# Reading an Antibody Interface, One Replacement at a Time

The target is the polymer-forming cytoskeletal protein from Spirochaetota, shown here as a sequence that may be one domain of it. The binder is an antibody Fv, a VH paired with a VL. Every structure and every outcome below is computed; nobody has made these proteins or measured their binding.

Target: MKEEKMSITNLEQDVLFKGKLKFKDTILSVKGKIEGVVESQNGKVIVENEGSIEGMMKSEVFENHGLFKGDAEIYKDCTLFSGSKIDGKIKVKSIMVEKGAVLNGTCQMEK

Starting design: VH: QVQLQESGPGLVAPSQSLSITCTVSGFSLTSFGVNWVRQPPGKGLEWLGMINKGDETDYNSALKSRLSISKDNSKSQVFLKMNSLHTDDTARYYCARRSSRGTDYWGQGTTVTVSS VL: DIVLTQSPASLSASVGETVTITCRASGNINNQLAWYQQKQGKSPQLLVYYASTLADGVPSRFSGSGSGTQYSLKINSLQPDDFGSYYCQHYSSPLTFGGGTKLEIK

The two are predicted to dock like this:
């Protein structure tokens, strides 16, 4: 069996990205700020403790430690970690919410 | 340079309370949470609890009734208090930074011995 | 309610050998798994996060793998500095550590 390591694209803390970011199957780690659109079919988005995304996001997996504002569609698993915040609307198949995570808005469960 | 340093009492009598201070530098307690972990002599790591960047706490359920975690963001300090000590609470106590990448920076730990 | 079962509890090996340590979770932990190395008398140090990503400064002879409930840490070409204890951890609620694996020189 071939072992594959998932590549991580890091948006560092001092970066502000405005625009559309697309990726396929890898991990996007956000320490800085994204304003716009993040799209992935089979990838993972991690918003780190000091990171934020504002706008639209689609991914297979989402782990939020920081701030998300806007609309998200998560095709598989979403975890909201203690101290994180979502402000907006999310569609998810499965969600886990740690004590101390905040969701201001709506969560729509998909089959 | 991220650093955490524990300061505790060393020797404490049974039934008394333990207080440990964790002083951090190189990051803000408004941006990262802190885990507390202990290790009895010759044994493994045991998670005690945490405080997040927004002051919410969570605790090991077996120990929750005896634990209290608080912090002072302006002093860069996190506090652990444990009441009603037993000799089984003898351990090395660590504070460590909680990040999206697990527990990425650890203090050197402070040894607490609970003995008559 | 997640329980992490590490195997083996202890392991003896020679310099230059390759070893594998396993961590089995009682339920799916979605690759939210870290590995730590603890040398005798020292604090734990993060080796691997998100199951397979090496922490900064960790030599490439270390590798993590797995998904779902089954995870492994592999150490190729053991060096003298690699002997010590290794712990897995699920770093989402509930937070738990594995029981540890002590790696000793043969």
């Amino acid at each position: 069996m071939k072992e594959e390591k998932m590549s991580i694209t890091n948006l560092e803390q001092d970066v502000l990205f405005k625009g559309k970011l697309k990726f396929k199957d890898t991990i996007l780690s956000v320490k800085g700020k994204i304003e716009g659109v993040v799209e992935s079919q089979n990838g993972k988005v991690i918003v780190e403790n000091e990171g934020s995304i504002e706008g639209m996001m689609k991914s297979e997996v989402f782990e939020n430690h920081g701030l998300f504002k806007g609309d998200a569609e998560i095709y598989k698993d979403c975890t909201l970690f203690s101290g994180s915040k979502i402000d907006g609307k999310i569609k998810v198949k499965s969600i886990m919410v740690e004590k101390g995570a905040v969701l201001n808005g709506t969560c729509q469960m998909e089959k | 340079q991220v650093q955490l340093q524990e300061s505790g009492p060393g020797l404490v009598a049974p039934s008394q309370s333990l207080s440990i201070t964790c002083t951090v530098s190189g990051f803000s307690l408004t941006s990262f949470g802190v885990n507390w972990v202990r290790q009895p002599p010759g044994k493994g790591l045991e998670w005690l609890g945490m405080i997040n960047k927004g002051d919410e706490t969570d605790y090991n359920s077996a120990l929750k009734s005896r634990l209290s975690i608080s912090k002072d963001n302006s002093k860069s300090q996190v506090f652990l208090k444990m009441n009603s000590l037993h000799t089984d609470d003898t351990a090395r106590y660590y504070c460590a930074r909680r990040s999206s990448r697990g527990t990425d920076y650890w203090g050197q730990g402070t040894t607490v011995t609970v003995s008559s | 309610d997640i329980v992490l079962t590490q195997s083996p509890a202890s392991l003896s090996a020679s310099v230059g050998e390759t070893v594998t340590i396993t961590c089995r979770a009682s339920g799916n932990i979605n690759n939210q798994l870290a590995w730590y190395q603890q040398k005798q008398g020292k604090s734990p140090q993060l080796l691997v996060y998100y199951a397979s990503t090496l922490a900064d400064g960790v030599p490439s002879r270390f590798s993590g793998s797995g998904s779902g409930t089954q995870y492994s840490l592999k150490i190729n070409s053991l060096q003298p500095d690699d002997f010590g204890s290794y712990y897995c951890q699920h770093y989402s609620s509930p937070l738990t550590f594995g029981g540890g694996t002590k790696l000793e020189i043969k």

Residues are numbered sequentially along each chain. In the starting model, VH covers much of the site. In CDR-H2, Asn52 hydrogen-bonds to target Ser82, and Lys53 reaches the backbone of target Asn49 and His65. In CDR-H3, Arg98 and Arg101 form salt bridges with target Glu98 and Glu48. VL adds Gln32 in CDR-L1, which hydrogen-bonds to target Glu63 and Thr79, Thr53 in CDR-L2 against target Ile8, and Ser92 and Ser93 in CDR-L3 beside target Glu98.

Each candidate below is built on the running best, the strongest predicted design so far. Before reading each outcome, try to guess it from the chemistry.

## 1. VL position 52

The replacement is VL p.Ser52Asn, in CDR-L2. In the starting design, Ser52 has no steady contact with the target.

The candidate is predicted to be tolerated, with binding about level, and the starting design remains the running best. Asn52 now hydrogen-bonds to the backbone of target Glu4. One added polar contact at the rim probably contributes little.

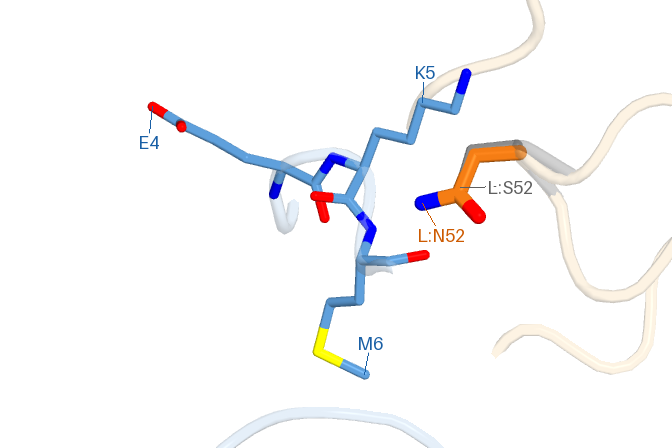
Close-up of VL p.Ser52Asn, with the old side chain gray, the new one orange, and target residues Glu4, Lys5 and Met6 blue. Dashes in these pictures mark polar contacts in a single prediction; the text counts only contacts that most of the models share.

## 2. VH position 56 and VL position 30

Two replacements come together: VH p.Glu56Phe in CDR-H2 and VL p.Asn30Arg in CDR-L1. Glu56 rests against target Gly100, while Asn30 makes only slight contact with target Lys44, Glu63 and Asp77.

The pair is predicted to be advantageous, and both replacements enter the running best. Phe56 lies against target Lys99 and Gly100, and Arg30 against target Asp77 and Met96. Nearby, VH Asp58 gains a salt bridge with target Lys99, while the backbone hydrogen bond from VH Thr57 to Lys99 is lost. The positive charge of Arg30 probably suits acidic Asp77, but the pair cannot show which replacement matters more.

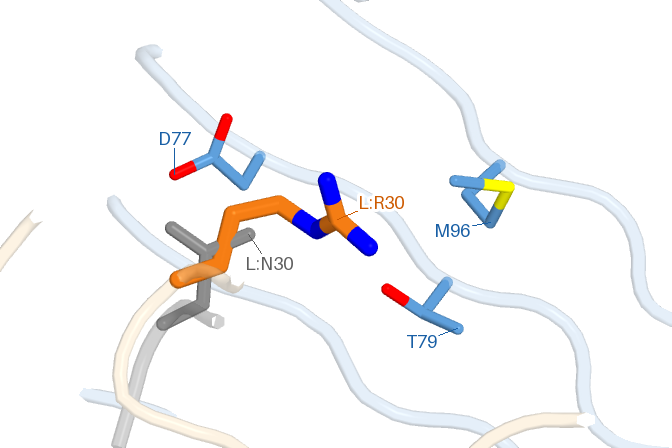
Close-up of VL p.Asn30Arg with target residues Asp77, Thr79 and Met96.

## 3. VH position 100 and VL position 93

This candidate carries VH p.Ser100Phe in CDR-H3 and VL p.Ser93Leu in CDR-L3. Ser100 hydrogen-bonds to target Glu48 and touches His65. Ser93 sits against target Glu98 and makes a backbone hydrogen bond to it.

The candidate is expected to be a stronger binder than the running best, so both replacements are carried forward. Phe100 gives up the bond to Glu48 but covers target Ile46, Glu48 and His65, and its backbone hydrogen-bonds to Asn49. Leu93 keeps the contacts Ser93 had. The larger nonpolar surface of Phe100 against Ile46 may help, though the two replacements are not tested apart.

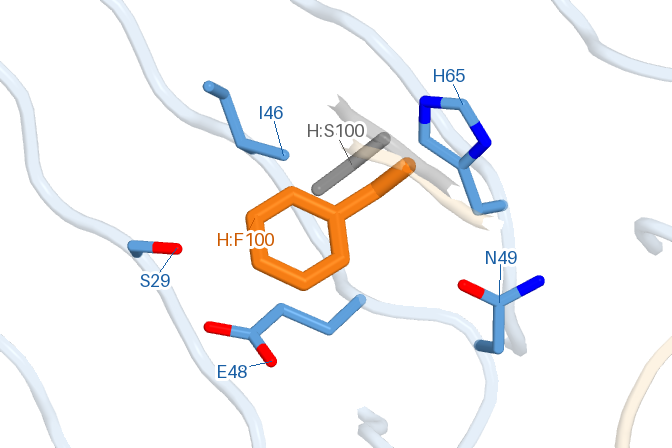
Close-up of VH p.Ser100Phe with target residues Ser29, Ile46, Glu48, Asn49 and His65.

## 4. VL position 32

Here a single replacement, VL p.Gln32Phe, changes the middle of CDR-L1. Gln32 hydrogen-bonds to target Glu63 and Thr79 and also lies against Glu63 and Phe81.

The replacement is predicted to be advantageous, and Phe32 joins the running best. It loses both hydrogen bonds, yet stays in contact with target Glu63, Thr79 and Phe81. Since this replacement stands alone, the predicted gain belongs to it. The likely reason is that an aromatic side chain suits Phe81 better than a polar amide does.

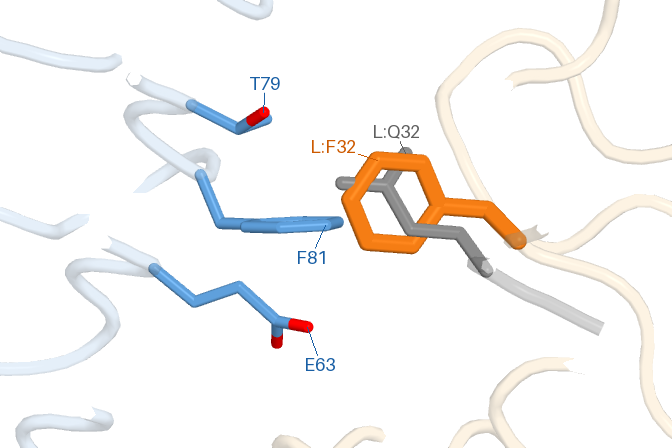
Close-up of VL p.Gln32Phe with target residues Glu63, Thr79 and Phe81.

## 5. VL positions 30 and 32

Both replacements fall in CDR-L1: VL p.Arg30Leu and VL p.Phe32Leu. In the running best, Arg30 covers target Met96, and Phe32 touches Glu63, Thr79 and Phe81.

Together they are predicted to be strongly damaging, and the running best stays unchanged. Leu30 has only faint contact with target Asp77 and Thr79, and Leu32 keeps Phe81 alone. Across the interface, VH Asn52 loses its hydrogen bond to the backbone of target Gly100. Losing both a charge and an aromatic ring probably hurts, but the share of each is unknown.

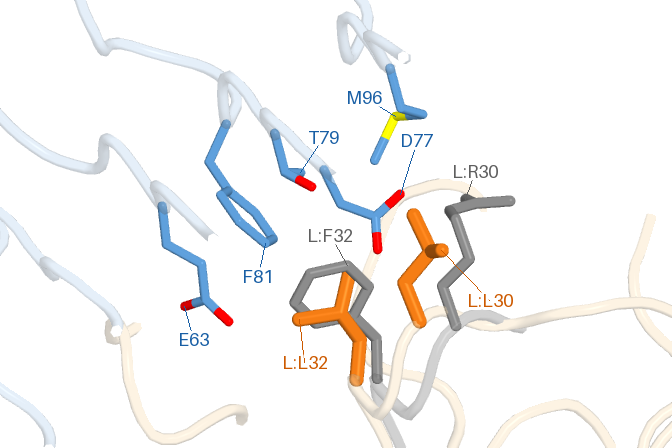
Close-up of VL p.Phe32Leu and p.Arg30Leu with target residues Glu63, Asp77, Thr79, Phe81 and Met96.

## 6. VH position 52 and VL position 91

The replacements are VH p.Asn52Glu in CDR-H2 and VL p.Tyr91Phe in CDR-L3. Asn52 hydrogen-bonds to target Ser82 and to the backbone of Gly100, and lies against Ser82 and Gly83. Tyr91 has slight contact with target Phe81 and Glu98.

This candidate is expected to be a far weaker binder, and neither replacement is kept. Glu52 still touches Ser82 and Gly83 but makes neither hydrogen bond. Phe91 has the same slight contacts as Tyr91, while VH Phe100 loses target Ile46. The missing bonds of Asn52 are a plausible cause, although Phe91 cannot be excluded.

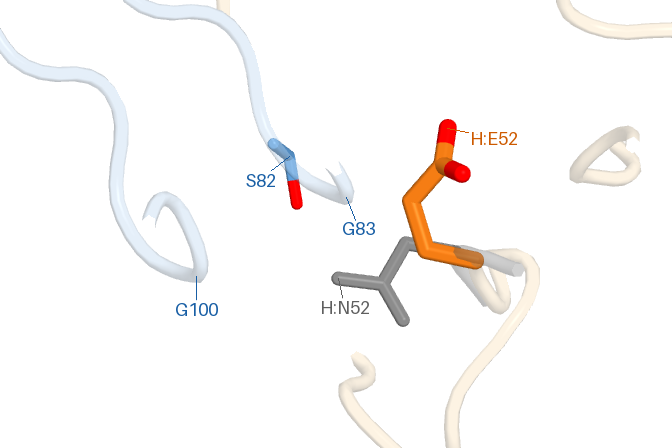
Close-up of VH p.Asn52Glu with target residues Ser82, Gly83 and Gly100.

## 7. VH positions 52 and 56

Two CDR-H2 residues change: VH p.Asn52Thr and VH p.Phe56Tyr. Asn52 supplies the hydrogen bonds to target Ser82 and the Gly100 backbone, and Phe56 covers target Lys99 and Gly100.

The pair is predicted to be damaging, so the running best stands. Thr52 rests on Ser82 and Gly83 without either hydrogen bond, whereas Tyr56 keeps the contacts of Phe56. VH Arg98 gains a hydrogen bond to the backbone of Ser82, and VH Lys53 no longer rests on Gly83. Thr is shorter than Asn and has no amide, which may explain the lost bonds, but the pairing leaves the cause open.

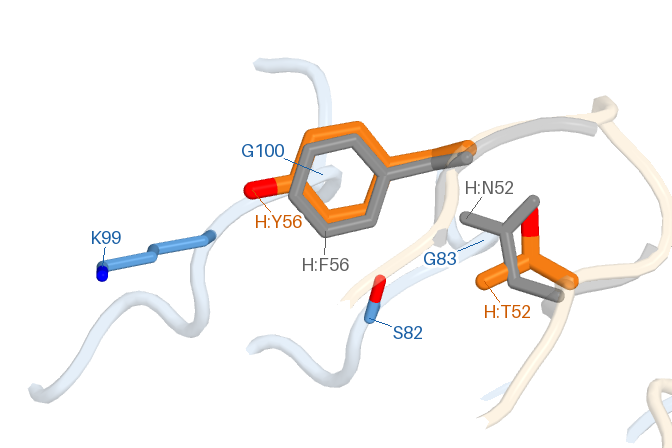
Close-up of VH p.Asn52Thr and p.Phe56Tyr with target residues Ser82, Gly83, Lys99 and Gly100.

## 8. VH position 56 and VL position 93

This candidate combines VH p.Phe56Glu with VL p.Leu93Tyr. Phe56 lies on target Lys99 and Gly100; Leu93 sits on target Glu98, with a backbone hydrogen bond to it.

It is expected to be a weaker binder than the running best and is set aside. Yet Glu56 gains a salt bridge with Lys99, and Tyr93 spreads over Ser82, Glu98 and Lys99. Against these gains, VH Asn52 loses its bond to the Gly100 backbone and VH Phe100 loses Ile46. The contacts point both ways and do not settle the reason.

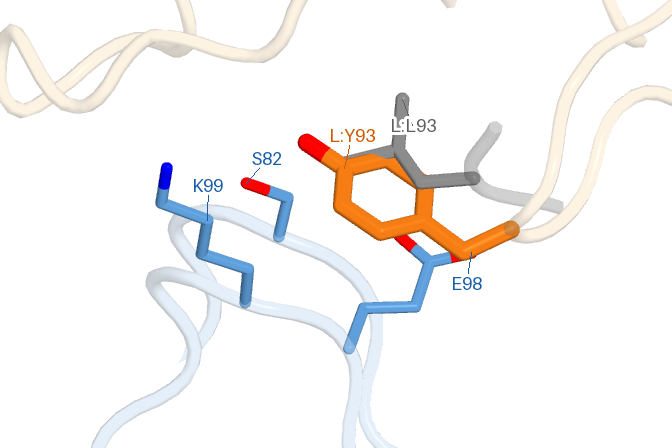
Close-up of VL p.Leu93Tyr with target residues Ser82, Glu98 and Lys99.

## 9. VH position 31

The only replacement is VH p.Ser31Phe, in CDR-H1. Ser31 has slight contact with target Asn49 and Glu50.

The replacement is predicted to be tolerated, with no clear change, and Ser31 stays in the running best. Phe31 now lies against Glu50, while VL Arg30 trades its contact with target Met96 for a hydrogen bond to Thr79. A nonpolar ring probably gains little from an acidic neighbor.

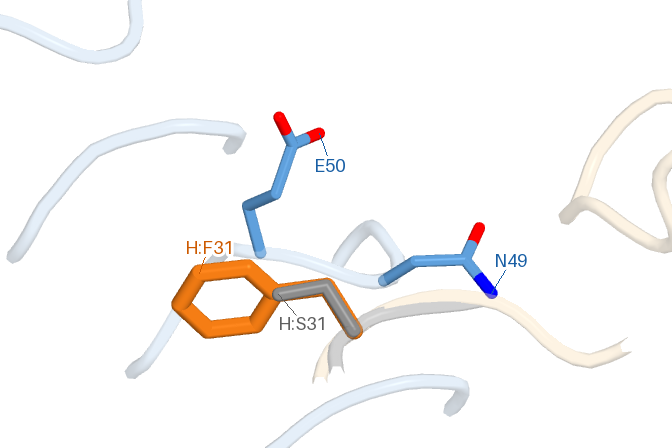
Close-up of VH p.Ser31Phe with target residues Asn49 and Glu50.

## 10. VL positions 32 and 92

The replacements are VL p.Phe32Trp in CDR-L1 and VL p.Ser92Gly in CDR-L3. Phe32 touches target Glu63, Thr79 and Phe81, and Ser92 lightly meets Phe81, Met96 and Glu98.

The pair is predicted to be severely damaging, and both are dropped. Trp32 shifts toward Met96, keeping Thr79 and Phe81 but losing Glu63. Gly92 retains only a slight contact with Glu98, while Arg30 loses Met96 and VH Phe100 loses Ile46. The larger Trp may crowd its neighbors, but Gly92 could share the blame.

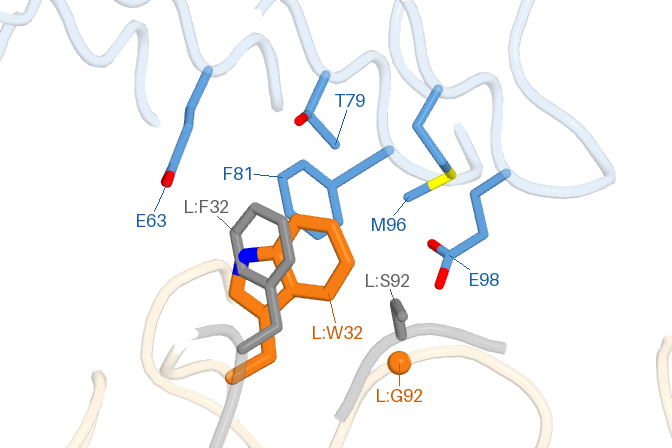
Close-up of VL p.Phe32Trp and p.Ser92Gly with target residues Glu63, Thr79, Phe81, Met96 and Glu98.

## 11. VL positions 50 and 53

Two CDR-L2 residues become isoleucine: VL p.Tyr50Ile and VL p.Thr53Ile. Tyr50 lies against target Lys44, and Thr53 has slight contact with target Ile8.

The candidate is predicted to be tolerated, roughly matching the running best, which keeps Tyr50 and Thr53. Ile53 settles on Ile8, a natural nonpolar match, while Ile50 has only light contact with Lys44, Ile46 and Glu63. One gain and one loss may offset each other.

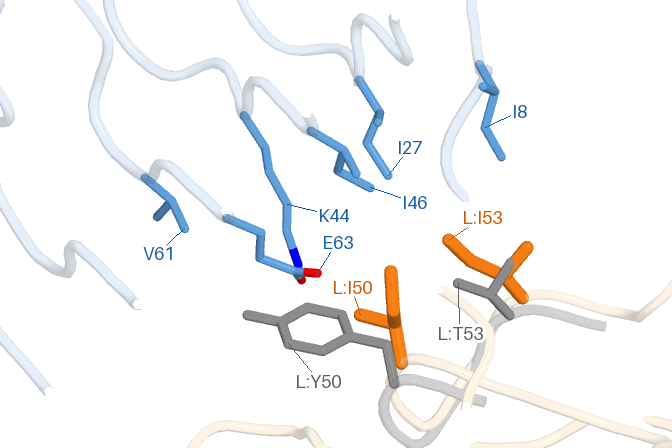
Close-up of VL p.Tyr50Ile and p.Thr53Ile with target residues Ile8, Ile27, Lys44, Ile46, Val61 and Glu63.

## 12. VH position 32 and VL position 32

The same position number changes in both chains: VH p.Phe32Val in CDR-H1 and VL p.Phe32Ser in CDR-L1. VH Phe32 covers target Asn49 and Glu50; VL Phe32 covers Glu63, Thr79 and Phe81.

The candidate is expected to be a far weaker binder, and both phenylalanines remain. VH Val32 keeps Asn49 only, and VL Ser32 has just a slight contact with Phe81. VL Arg30 gains a salt bridge with target Asp77, which evidently does not compensate in the prediction. Both side chains shrink, so lost contact area is the likely cause, with the two shares unresolved.

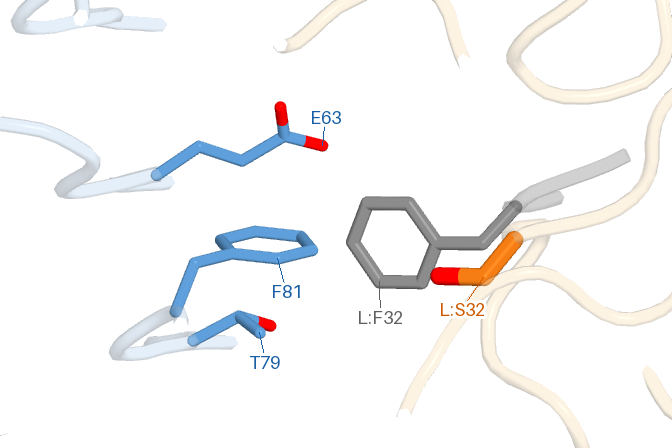
Close-up of VL p.Phe32Ser with target residues Glu63, Thr79 and Phe81.

## 13. VL position 30

A single replacement, VL p.Arg30Tyr, tests CDR-L1 again. Arg30 lies against target Met96.

It is predicted to be strongly damaging, and Arg30 stays. Tyr30 still covers Met96, so the listed contact does not explain the fall. One possibility is the loss of positive charge in a neighborhood that includes acidic Asp77.

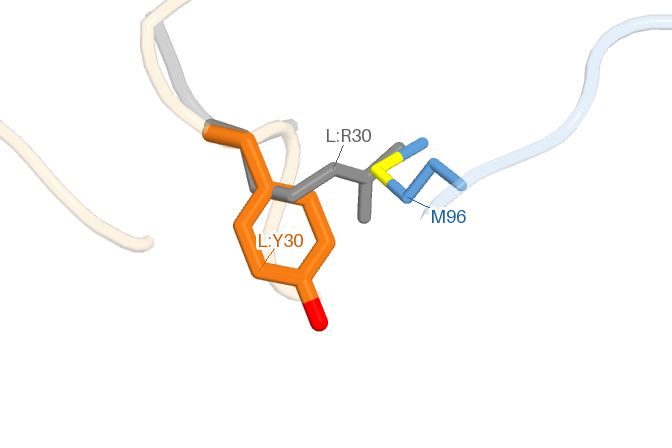
Close-up of VL p.Arg30Tyr with target residue Met96.

## 14. VH position 52 and VL position 93

This candidate joins VH p.Asn52Gln with VL p.Leu93Tyr. Asn52 bonds to target Ser82 and the Gly100 backbone and touches Gly83; Leu93 sits on target Glu98.

The pair is expected to be a far weaker binder, and neither replacement is adopted. Gln52 hydrogen-bonds to the backbone of Ser82 but loses Gly83 and Gly100. Tyr93 keeps Glu98 and adds a hydrogen bond to Lys99. Gln has the same amide as Asn on a longer side chain, so length may matter here, though Tyr93 may also contribute.

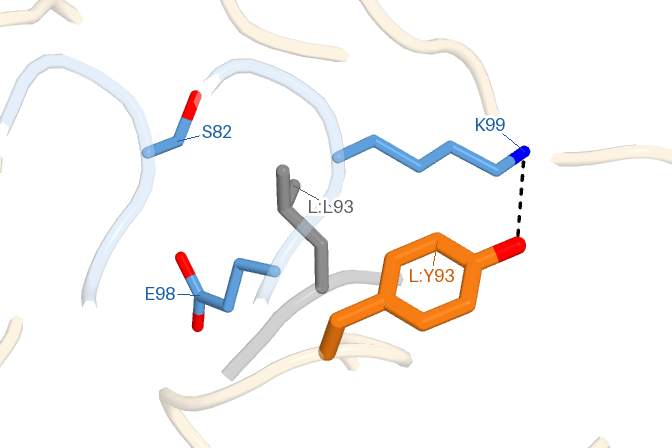
Close-up of VL p.Leu93Tyr with target residues Ser82, Glu98 and Lys99.

## 15. VH position 56

The replacement is VH p.Phe56Asp, alone. Phe56 covers target Lys99 and Gly100.

It is predicted to be tolerated, about even with the running best, which retains Phe56. Asp56 touches only Gly100. VH Asp58 loses its salt bridge with Lys99 but still lies against it, and VH Thr57 regains a backbone hydrogen bond to Lys99. These exchanges may roughly balance.

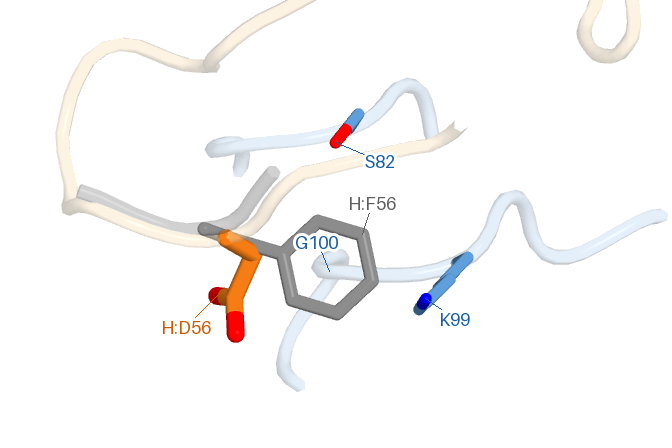
Close-up of VH p.Phe56Asp with target residues Ser82, Lys99 and Gly100.

## 16. VH position 53

The replacement is VH p.Lys53His, in CDR-H2. Lys53 hydrogen-bonds to the backbone of target Asn49 and His65 and rests on Gly83.

This single change is predicted to be severely damaging, and Lys53 remains. His53 bonds to the backbone of Gly83 instead, losing Asn49 and His65, while VH Asn52 loses Gly83 and Gly100. The shorter His probably cannot replace the long reach of Lys.

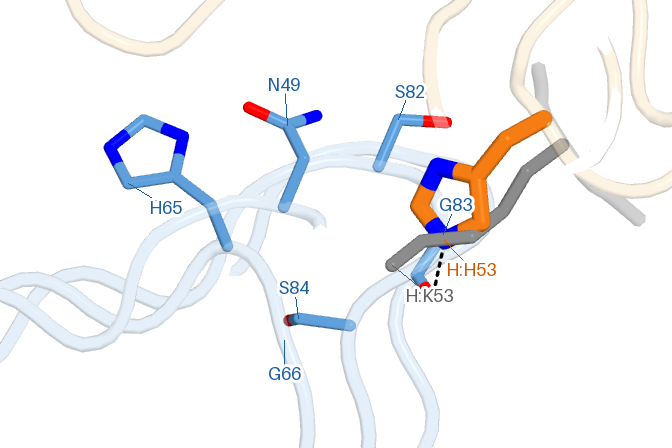
Close-up of VH p.Lys53His with target residues Asn49, His65, Gly66, Ser82, Gly83 and Ser84.

## 17. VL positions 32 and 93

The replacements are VL p.Phe32Leu and VL p.Leu93Ile. Phe32 touches target Glu63, Thr79 and Phe81; Leu93 sits on Glu98.

The candidate is expected to be a weaker binder, and the running best is unchanged. Leu32 retains only Phe81, whereas Ile93 keeps both contacts of Leu93. VL Arg30 gains a salt bridge with Asp77, and VH Asn52 loses the Gly100 backbone. The missing aromatic ring at position 32 is the likelier cause, but not an isolated one.

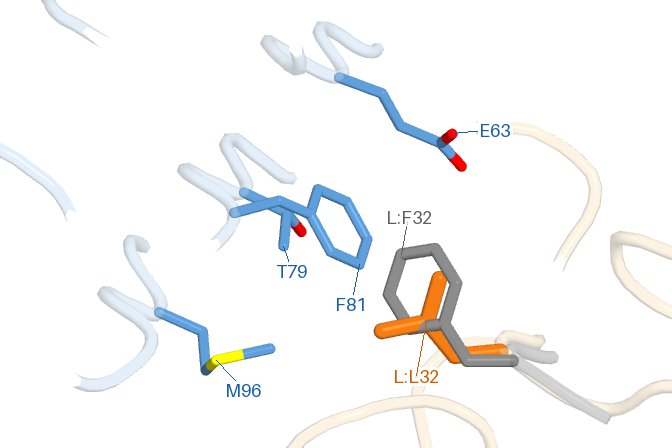
Close-up of VL p.Phe32Leu with target residues Glu63, Thr79, Phe81 and Met96.

## The overall best

The overall best is the candidate from section 4, with VH Phe56 and Phe100 and VL Arg30, Phe32 and Leu93. It is predicted to be a far stronger binder than the starting design.

Final design: VH: QVQLQESGPGLVAPSQSLSITCTVSGFSLTSFGVNWVRQPPGKGLEWLGMINKGDFTDYNSALKSRLSISKDNSKSQVFLKMNSLHTDDTARYYCARRSFRGTDYWGQGTTVTVSS VL: DIVLTQSPASLSASVGETVTITCRASGNIRNFLAWYQQKQGKSPQLLVYYASTLADGVPSRFSGSGSGTQYSLKINSLQPDDFGSYYCQHYSLPLTFGGGTKLEIK

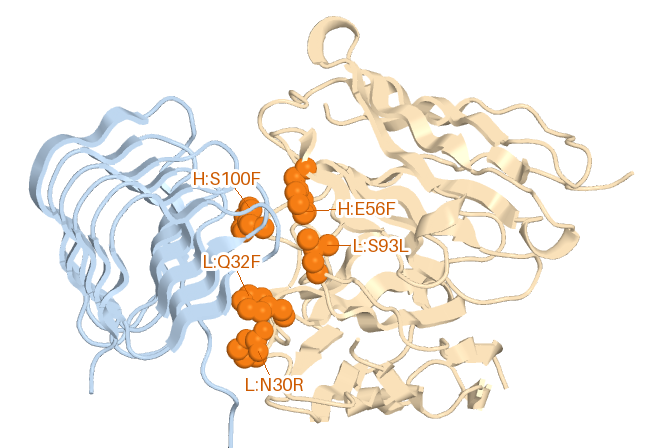
The whole final complex, with the target pale blue, the binder pale orange, and side chains that differ from the start as orange spheres.

## What this target wants from a binder

The predictions favor an aromatic phenylalanine at VL 32, facing target Glu63, Thr79 and Phe81. Its gain over Gln is isolated; Leu, Trp and Ser all fare worse, but always with a partner replacement. At VL 30 they favor Arg: Tyr alone is strongly damaging, and Leu fails alongside a second change.

In CDR-H2, keep Lys53, whose long, charged side chain reaches the backbone of target Asn49 and His65. Keep Asn52 as well, since it bonds to target Ser82 and the Gly100 backbone. Glu, Thr and Gln there all accompany weaker predictions, though never alone. VH 56 is more forgiving: Phe belongs to the best design, yet Asp is about as good.

Phe at VH 100 and Leu at VL 93 arrive together, so their separate worth is unknown; Tyr or Ile at VL 93 appears only in weaker pairs. VH 31 and VL 50, 52 and 53 look tolerant, and changes there promise little. Above all, avoid trimming the aromatic contact at VL 32, removing the charge at VL 30, or shortening Lys53, even when a new hydrogen bond or salt bridge appears elsewhere.